Engineer: The feature that catches my eye on this target is an aspartate on one of its strands, held by an arginine of the binder. The target is a DUF2283 domain-containing protein from Archaea, and the binder is a nanobody. What are we working with?

Analyst: Every structure and every outcome we discuss is a computed prediction, not a measurement. Numbering simply runs along each chain.

The target: MEGAMRIYYDEEGDYLTIFIGDSKPNYGEEIAEDITLFKDEETNEIIGIGILNFRERAKSLKDIELNLPFKVNFSALSV

The starting nanobody: QVQLVESGGGSVQAGGSLRLSCAASGSTSSLYAAGWFRQAPGKEREGVAALNTRLGSPYYANSVKGRFTVSLDNAKNTVYLQMNSLKPEDTALYYCAAASRLISLMLDEDKYDYWGQGTQVTVSA

That aspartate is target Asp10. In the starting model, binder Arg54, in CDR2, forms a salt bridge with it and with target Glu12. Nearby, Leu55 packs against target Tyr15 and Thr17, and Tyr59 against Gly28, Glu30 and Thr36. In CDR3, Ser104 hydrogen-bonds to target Asp34, while the backbones of Leu105 and Met106 bond to Glu30.

Engineer: The first candidate combines three mutations: histidine in place of Asn52, glycine in place of Tyr59 and asparagine in place of Ser104. How does it fare?

Analyst: It is computed to be strongly unfavorable, so the starting design remains the parent. Asn52 only grazes target Tyr15, but Tyr59 and Ser104 both have real contacts to lose. Glycine has no side chain to replace the tyrosine ring, which may contribute. The model finds no reliable placement for the candidate, so the three effects can't be separated.

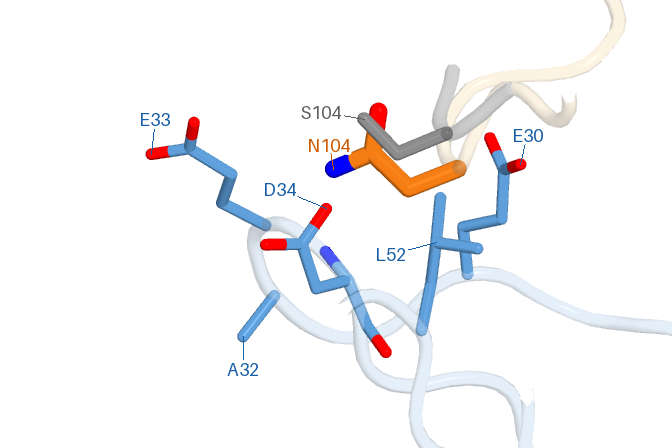
Asparagine in place of Ser104, laid onto the earlier design's pose near target Glu30, Glu33 and Asp34; the old side chain is gray, the new one orange and the target's residues blue. Here and below, any dashes link polar atoms that lie close in one sampled model; the text goes by what most predictions agree on, which may be fewer bonds.

Engineer: Next, arginine in place of Tyr32, lysine in place of Arg54 and isoleucine in place of Ser104, together?

Analyst: This candidate underperforms in silico by a wide margin, and the parent is unchanged. In the parent, Tyr32 in CDR1 packs on target Glu12 and hydrogen-bonds to it, Arg54 holds Asp10 and Glu12, and Ser104 bonds to Asp34. Lysine keeps the positive charge, but isoleucine can't hydrogen-bond through its side chain, a plausible part of the loss. Without a dependable pose, no single mutation can be blamed.

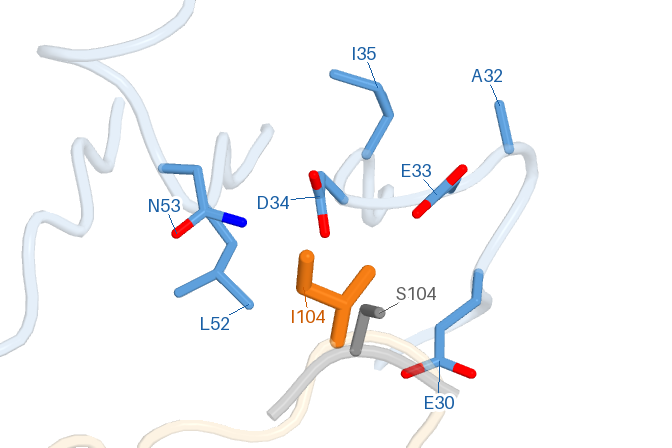
Isoleucine in place of Ser104, laid onto the earlier design's pose, with target Glu30, Asp34 and Leu52 among the residues drawn.

Engineer: Now a single mutation: tryptophan in place of Tyr59, in CDR2. Does the larger ring help?

Analyst: No, it is predicted to destabilize the complex, and the parent stays. Tyr59 packs on target Gly28, Glu30 and Thr36. Tryptophan is also aromatic, so the loss isn't obvious from chemistry. The predicted placement is too uncertain to show what goes wrong.

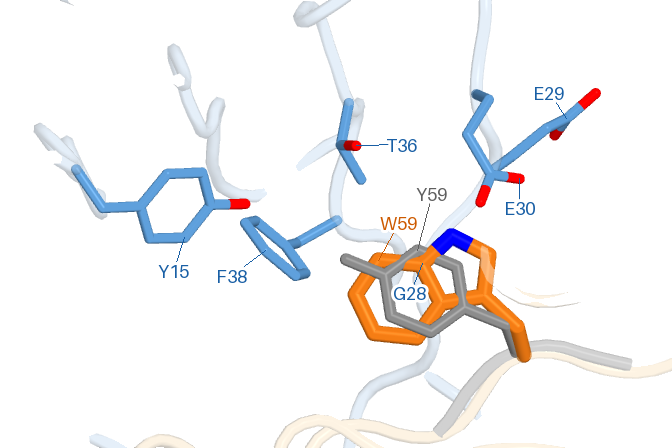
Tryptophan in place of Tyr59, shown with target Gly28, Glu30, Thr36 and Phe38.

Engineer: What about phenylalanine in place of Arg54, along with isoleucine in place of Leu105?

Analyst: The pair is computed to be highly unfavorable, so we keep the parent. Arg54 supplies the salt bridge to target Asp10 and Glu12, and an uncharged phenylalanine can't form one. That probably matters, though the change at 105 came with it. Leu105 touches the target through its backbone, bonding to Glu30, and the model offers no trustworthy pose for its replacement.

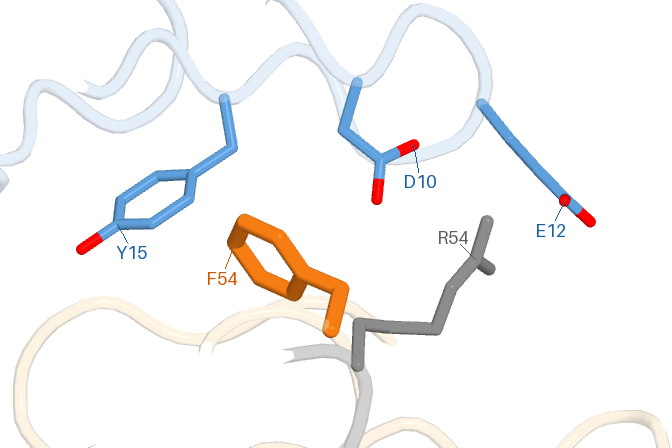
Phenylalanine in place of Arg54, laid onto the earlier design's pose beside target Asp10, Glu12 and Tyr15.

Engineer: Alanine in place of Leu102, in CDR3, is next. Leu102 packs on target Gly13 and Tyr15. What does trimming it do?

Analyst: It outperforms the parent in silico and becomes the new parent. Ala102 keeps its contact with Gly13 and gives up the one with Tyr15. Meanwhile binder Tyr32 now packs on Gly13 and hydrogen-bonds to its backbone. The smaller side chain may leave room for that tyrosine.

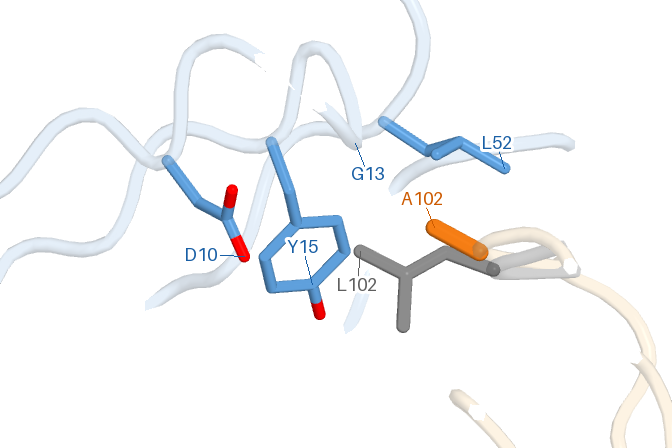
Alanine in place of Leu102, shown with target Asp10, Gly13, Tyr15 and Leu52.

Engineer: On that new parent, glycine replaces Leu55, alanine replaces Tyr59 and aspartate replaces Leu105. The outcome?

Analyst: Strongly destabilizing, by prediction; the Ala102 design remains the parent. Leu55 packs on target Tyr15 and Thr17, and Tyr59 on Gly28, Glu30 and Thr36, so two packing side chains are cut back. Aspartate at 105 also places a negative charge near target Glu30, where repulsion is likely. The pose isn't settled enough to divide the blame among the three.

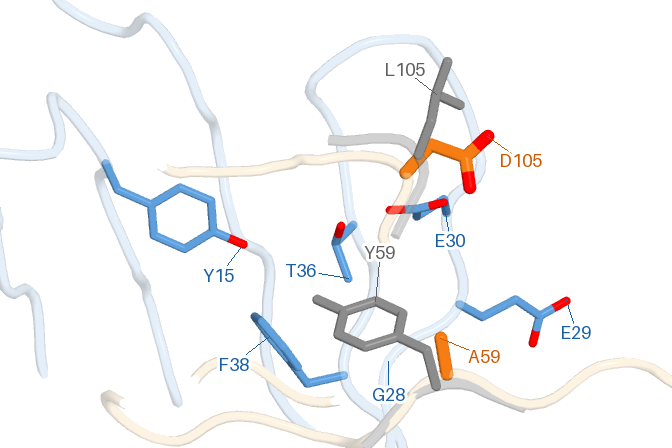
Alanine in place of Tyr59 and aspartate in place of Leu105, laid onto the earlier design's pose near target Gly28, Glu30 and Thr36.

Engineer: Position 105 again, alone this time: phenylalanine in place of Leu105. Its backbone already bonds to target Glu30. Can the side chain add anything?

Analyst: Yes, the mutation is computed to be favorable, and the candidate becomes the parent. The backbone hydrogen bond stays, and the side chain now packs on Glu30, Ala32 and Glu33. A larger hydrophobic ring likely covers more of this surface than leucine does. Binder Lys65, in the framework, also packs on target Tyr27.

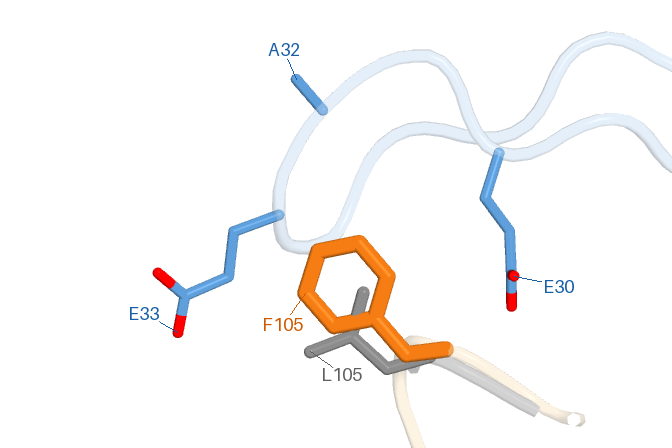
Phenylalanine in place of Leu105, shown with target Glu30, Ala32 and Glu33.

Engineer: Next come isoleucine in place of Tyr32 and glutamate in place of Arg54. What happens at that acidic edge?

Analyst: The candidate underperforms badly in silico, leaving the parent as it was. Tyr32 has been packing on target Glu12 and Gly13 and bonding to the Gly13 backbone. Arg54 has been paired with Asp10 and Glu12. Glutamate reverses the charge against two acids, so repulsion is a reasonable inference, but the isoleucine may share the blame. The new pose can't be relied on.

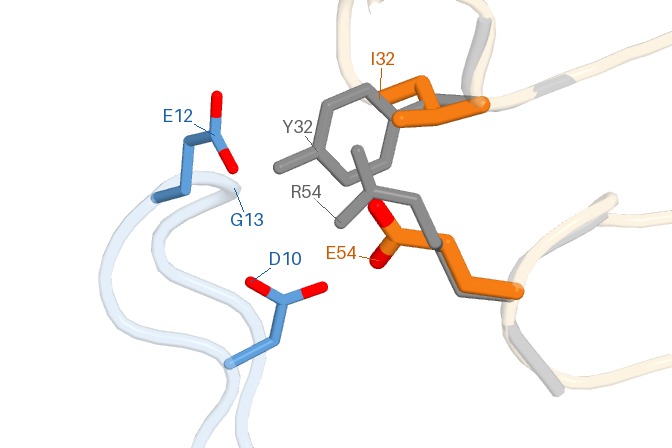
Isoleucine in place of Tyr32 and glutamate in place of Arg54, laid onto the earlier design's pose beside target Asp10, Glu12 and Gly13.

Engineer: And isoleucine in place of Ser57, alanine in place of Tyr59 and tyrosine in place of Phe105?

Analyst: Together they are predicted to destabilize the complex, and the parent holds. Ile57 actually gains, packing on target Phe19, Asn26, Tyr27 and Phe38. Ala59, however, merely grazes Gly28, and Tyr105 keeps its backbone bond to Glu30 but no longer packs on Ala32 or Glu33. Ser104 also swaps its hydrogen bond from Asp34 to Glu30. The lost ring at 59 is a likely factor, not a proven one.

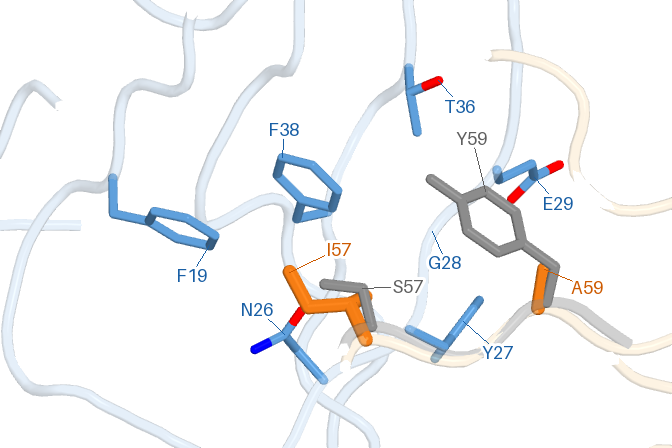
Isoleucine in place of Ser57 and alanine in place of Tyr59, shown with target Phe19, Tyr27, Gly28 and Phe38.

Engineer: Serine in place of Leu55, by itself. Is the greasy side chain needed there?

Analyst: The prediction says so: serine is computed to be unfavorable, and we stay with the parent. Leu55 packs on target Tyr15 and Thr17, while Ser55 has no lasting contact with the target. Tyr32 also loses its bond to the Gly13 backbone, though Tyr60 now packs on Tyr27. Serine is probably too small and polar to replace leucine's packing.

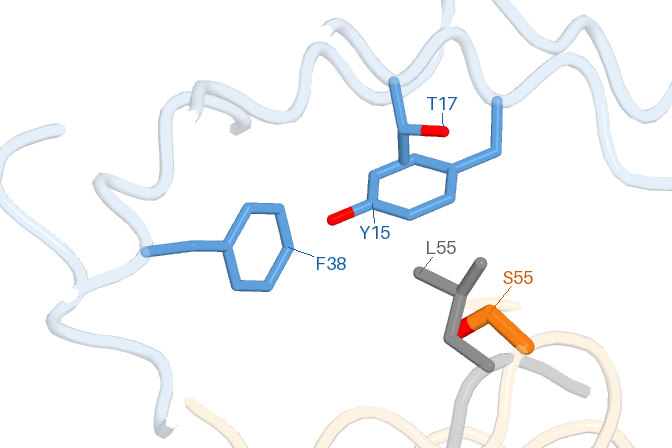
Serine in place of Leu55, shown with target Tyr15, Thr17 and Phe38.

Engineer: The next candidate has histidine in place of Tyr32, tryptophan in place of Tyr59 and arginine in place of Lys111. Where does it land?

Analyst: It outperforms in silico and becomes the parent. Trp59 keeps the contacts with target Gly28, Glu30 and Thr36, adds Phe38, and hydrogen-bonds to Glu30. His32 still packs on Glu12 but drops Gly13, and Arg111 only brushes Glu33. The wider aromatic surface at 59 may drive the gain, but the three came together. Tryptophan alone lost in the starting design, so its value seems to depend on context.

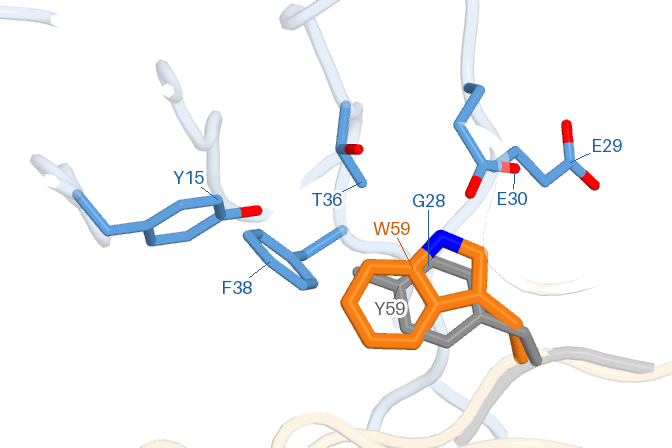
Tryptophan in place of Tyr59, shown with target Gly28, Glu30, Thr36 and Phe38.

Engineer: Back in CDR2: isoleucine in place of Leu55 and aspartate in place of Gly56?

Analyst: This pair is predicted to stabilize the complex, and it becomes the new parent. Ile55 keeps target Thr17, exchanges Tyr15 for Tyr8, and adds Phe38. Asp56, like the glycine before it, has no steady contact with the target. The visible change is hydrophobic packing at 55, though a contribution from 56 can't be excluded.

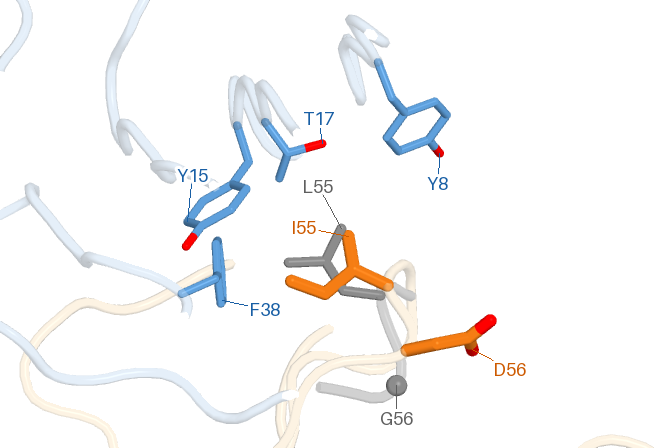
Isoleucine in place of Leu55 and aspartate in place of Gly56, shown with target Tyr8, Tyr15, Thr17 and Phe38.

Engineer: Valine then replaces three residues at once: Thr28, Thr53 and Ser57. Does the interface notice?

Analyst: Hardly: the candidate is computed to be neutral, and the parent is kept. Positions 28 and 53 have no steady target contact before or after. Val57 gives up the hydrogen bond to target Asn26 but keeps Phe38 and adds Tyr27. Packing may compensate for the lost polar contact. Ser104 loses its bond to Asp34 as well.

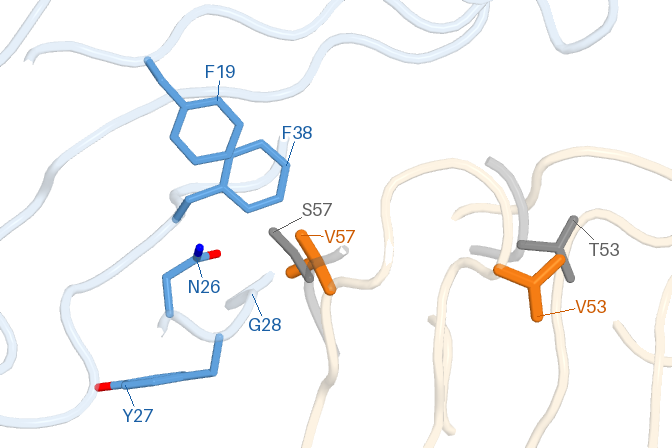
Valine in place of Ser57 and of Thr53, shown with target Asn26, Tyr27 and Phe38.

Engineer: In CDR3, phenylalanine replaces Ser104, leucine replaces Phe105 and methionine replaces Arg111. What is the verdict?

Analyst: Heavily unfavorable in the predictions, so the parent stands. Ser104 bonds to target Asp34, and Phe105 packs on Glu30, Ala32 and Glu33; Arg111 has no steady contact to lose. Phenylalanine can't replace serine's side-chain hydrogen bond, which may hurt. The model gives no firm pose, so the shares remain unknown.

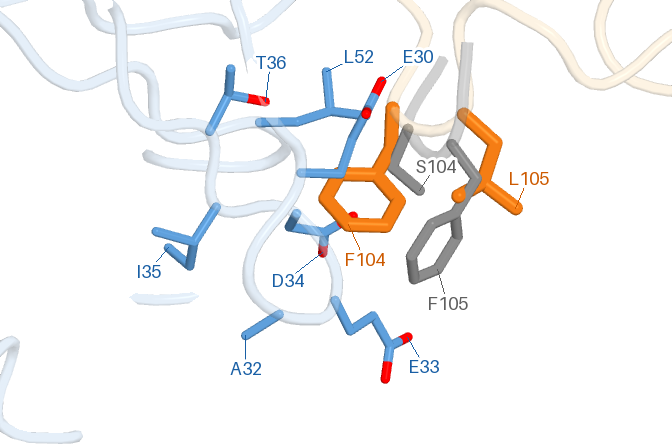
Phenylalanine in place of Ser104 and leucine in place of Phe105, laid onto the earlier design's pose near target Glu30, Ala32, Glu33 and Asp34.

Engineer: Now valine in place of Ile55, with lysine in place of Ile103?

Analyst: That candidate underperforms by a large margin in silico, and the parent remains. Val55 returns to target Tyr15 and Thr17, losing Tyr8 and Phe38; its shorter side chain may be one reason. Lys103 only skims Glu30 and Leu52, and Ala102 loses Gly13. Yet Trp59 gains a hydrogen bond to Thr36, and Ser104 packs on Glu33. These contacts don't fully explain so large a drop.

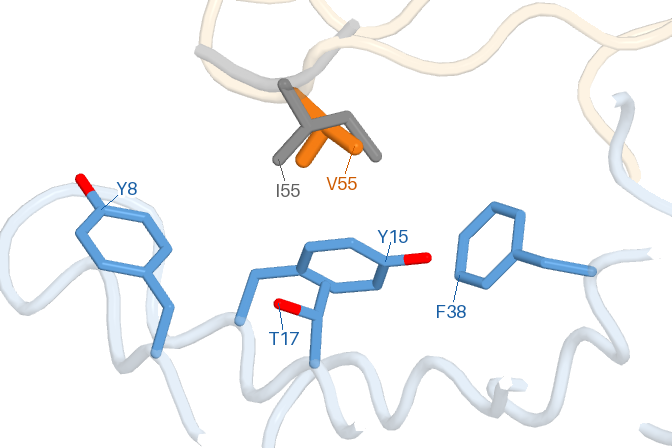
Valine in place of Ile55, shown with target Tyr8, Tyr15, Thr17 and Phe38.

Engineer: Valine in place of Ser57 returns, this time with proline in place of Ala99. Any difference?

Analyst: None worth counting; it performs on a par with the parent in silico, and the parent is retained. Val57 again trades the bond to target Asn26 for packing on Tyr27, keeping Phe38. Pro99 has no steady target contact, as with the alanine. Arg111 gains a salt bridge with Glu33, and Ser104 now bonds to the backbone of Asp34, but neither shift brings a predicted gain.

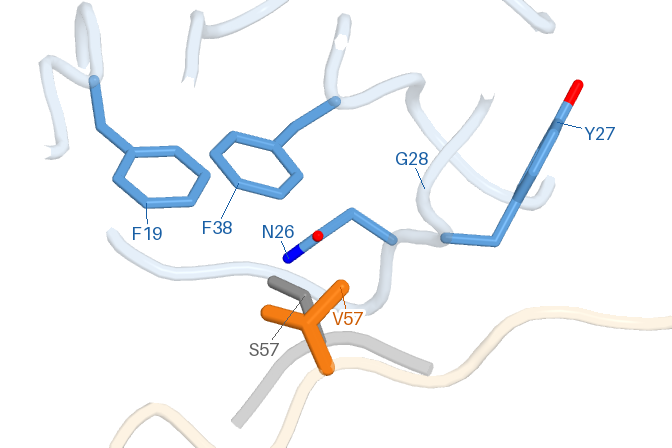
Valine in place of Ser57, shown with target Asn26, Tyr27 and Phe38.

Engineer: Lysine in place of Arg101, in CDR3?

Analyst: It is predicted neither to stabilize nor to destabilize the complex, and the parent is unchanged. Neither side chain has a steady target contact, and both are positively charged, so little change is unsurprising.

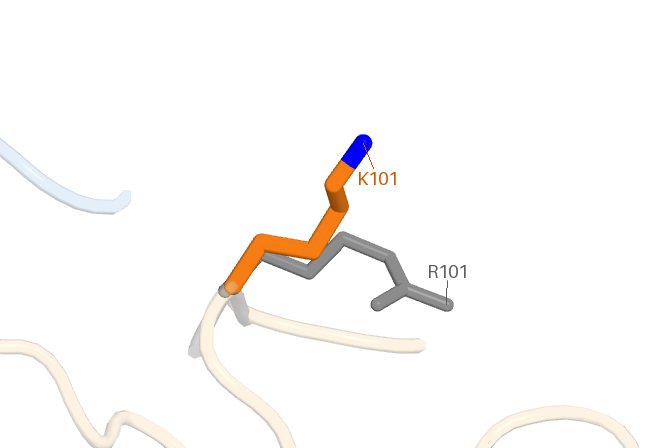
Lysine in place of Arg101, with no target residue close enough to be drawn.

Engineer: And serine in place of Asp110, also in CDR3?

Analyst: Computed to be neutral too, so the parent stays. The mutation removes a negative charge, but position 110 has no steady contact with the target in either version.

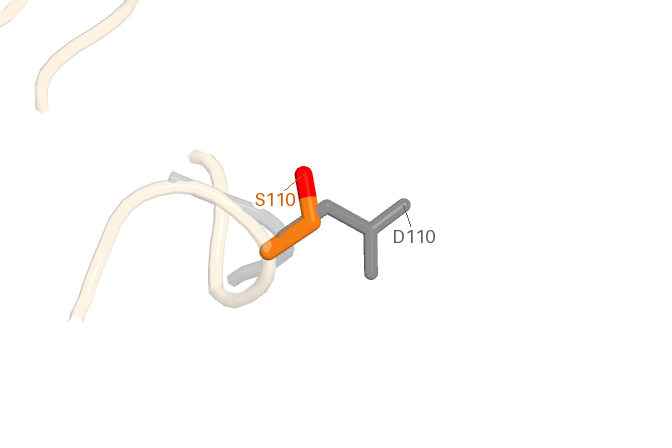
Serine in place of Asp110, with no target residue close enough to be drawn.

Engineer: Which design is best overall, then?

Analyst: The one that began with isoleucine at 55 and aspartate at 56. It also carries Ala102, Phe105, His32, Trp59 and Arg111. It is predicted to be far better than the start, with moderate confidence in its interface; real binding is unknown.

The final nanobody: QVQLVESGGGSVQAGGSLRLSCAASGSTSSLHAAGWFRQAPGKEREGVAALNTRIDSPWYANSVKGRFTVSLDNAKNTVYLQMNSLKPEDTALYYCAAASRAISFMLDEDRYDYWGQGTQVTVSA

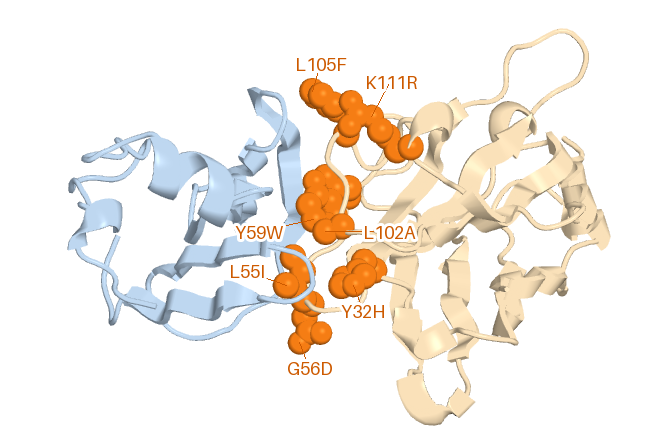
The whole final complex, with the target in pale blue, the binder in pale orange and the side chains that differ from the start as orange spheres.

Engineer: What does this target want from a binder?

Analyst: The predictions favor a positive charge facing target Asp10 and Glu12. Arg54 fills that role; lysine, phenylalanine and glutamate there all appear in losing candidates, always with other mutations. Beside it, position 55 wants a hydrophobic side chain. Isoleucine does best, serine alone loses, and glycine and valine lose in company.

Position 59 favors a broad aromatic over Gly28, Glu30 and Thr36. Tryptophan suits the later design but not the first, and glycine and alanine appear only in losing combinations. At 105, phenylalanine beats leucine by packing around Ala32 while its backbone bonds to Glu30; aspartate there is best avoided. Position 102 favors small alanine over leucine.

Keep Ser104, with its hydrogen bond to Asp34: asparagine, isoleucine and phenylalanine all sit in candidates that lose heavily, though never alone. Position 57 is more forgiving, since serine and valine come out about equal. At 32, histidine is acceptable within a winning trio, while arginine and isoleucine fall in losing sets. Pro58 and Met106 add backbone hydrogen bonds to Gly28 and Glu30, which are worth preserving. Finally, expect little from swaps at positions such as 101 and 110, which don't touch the target.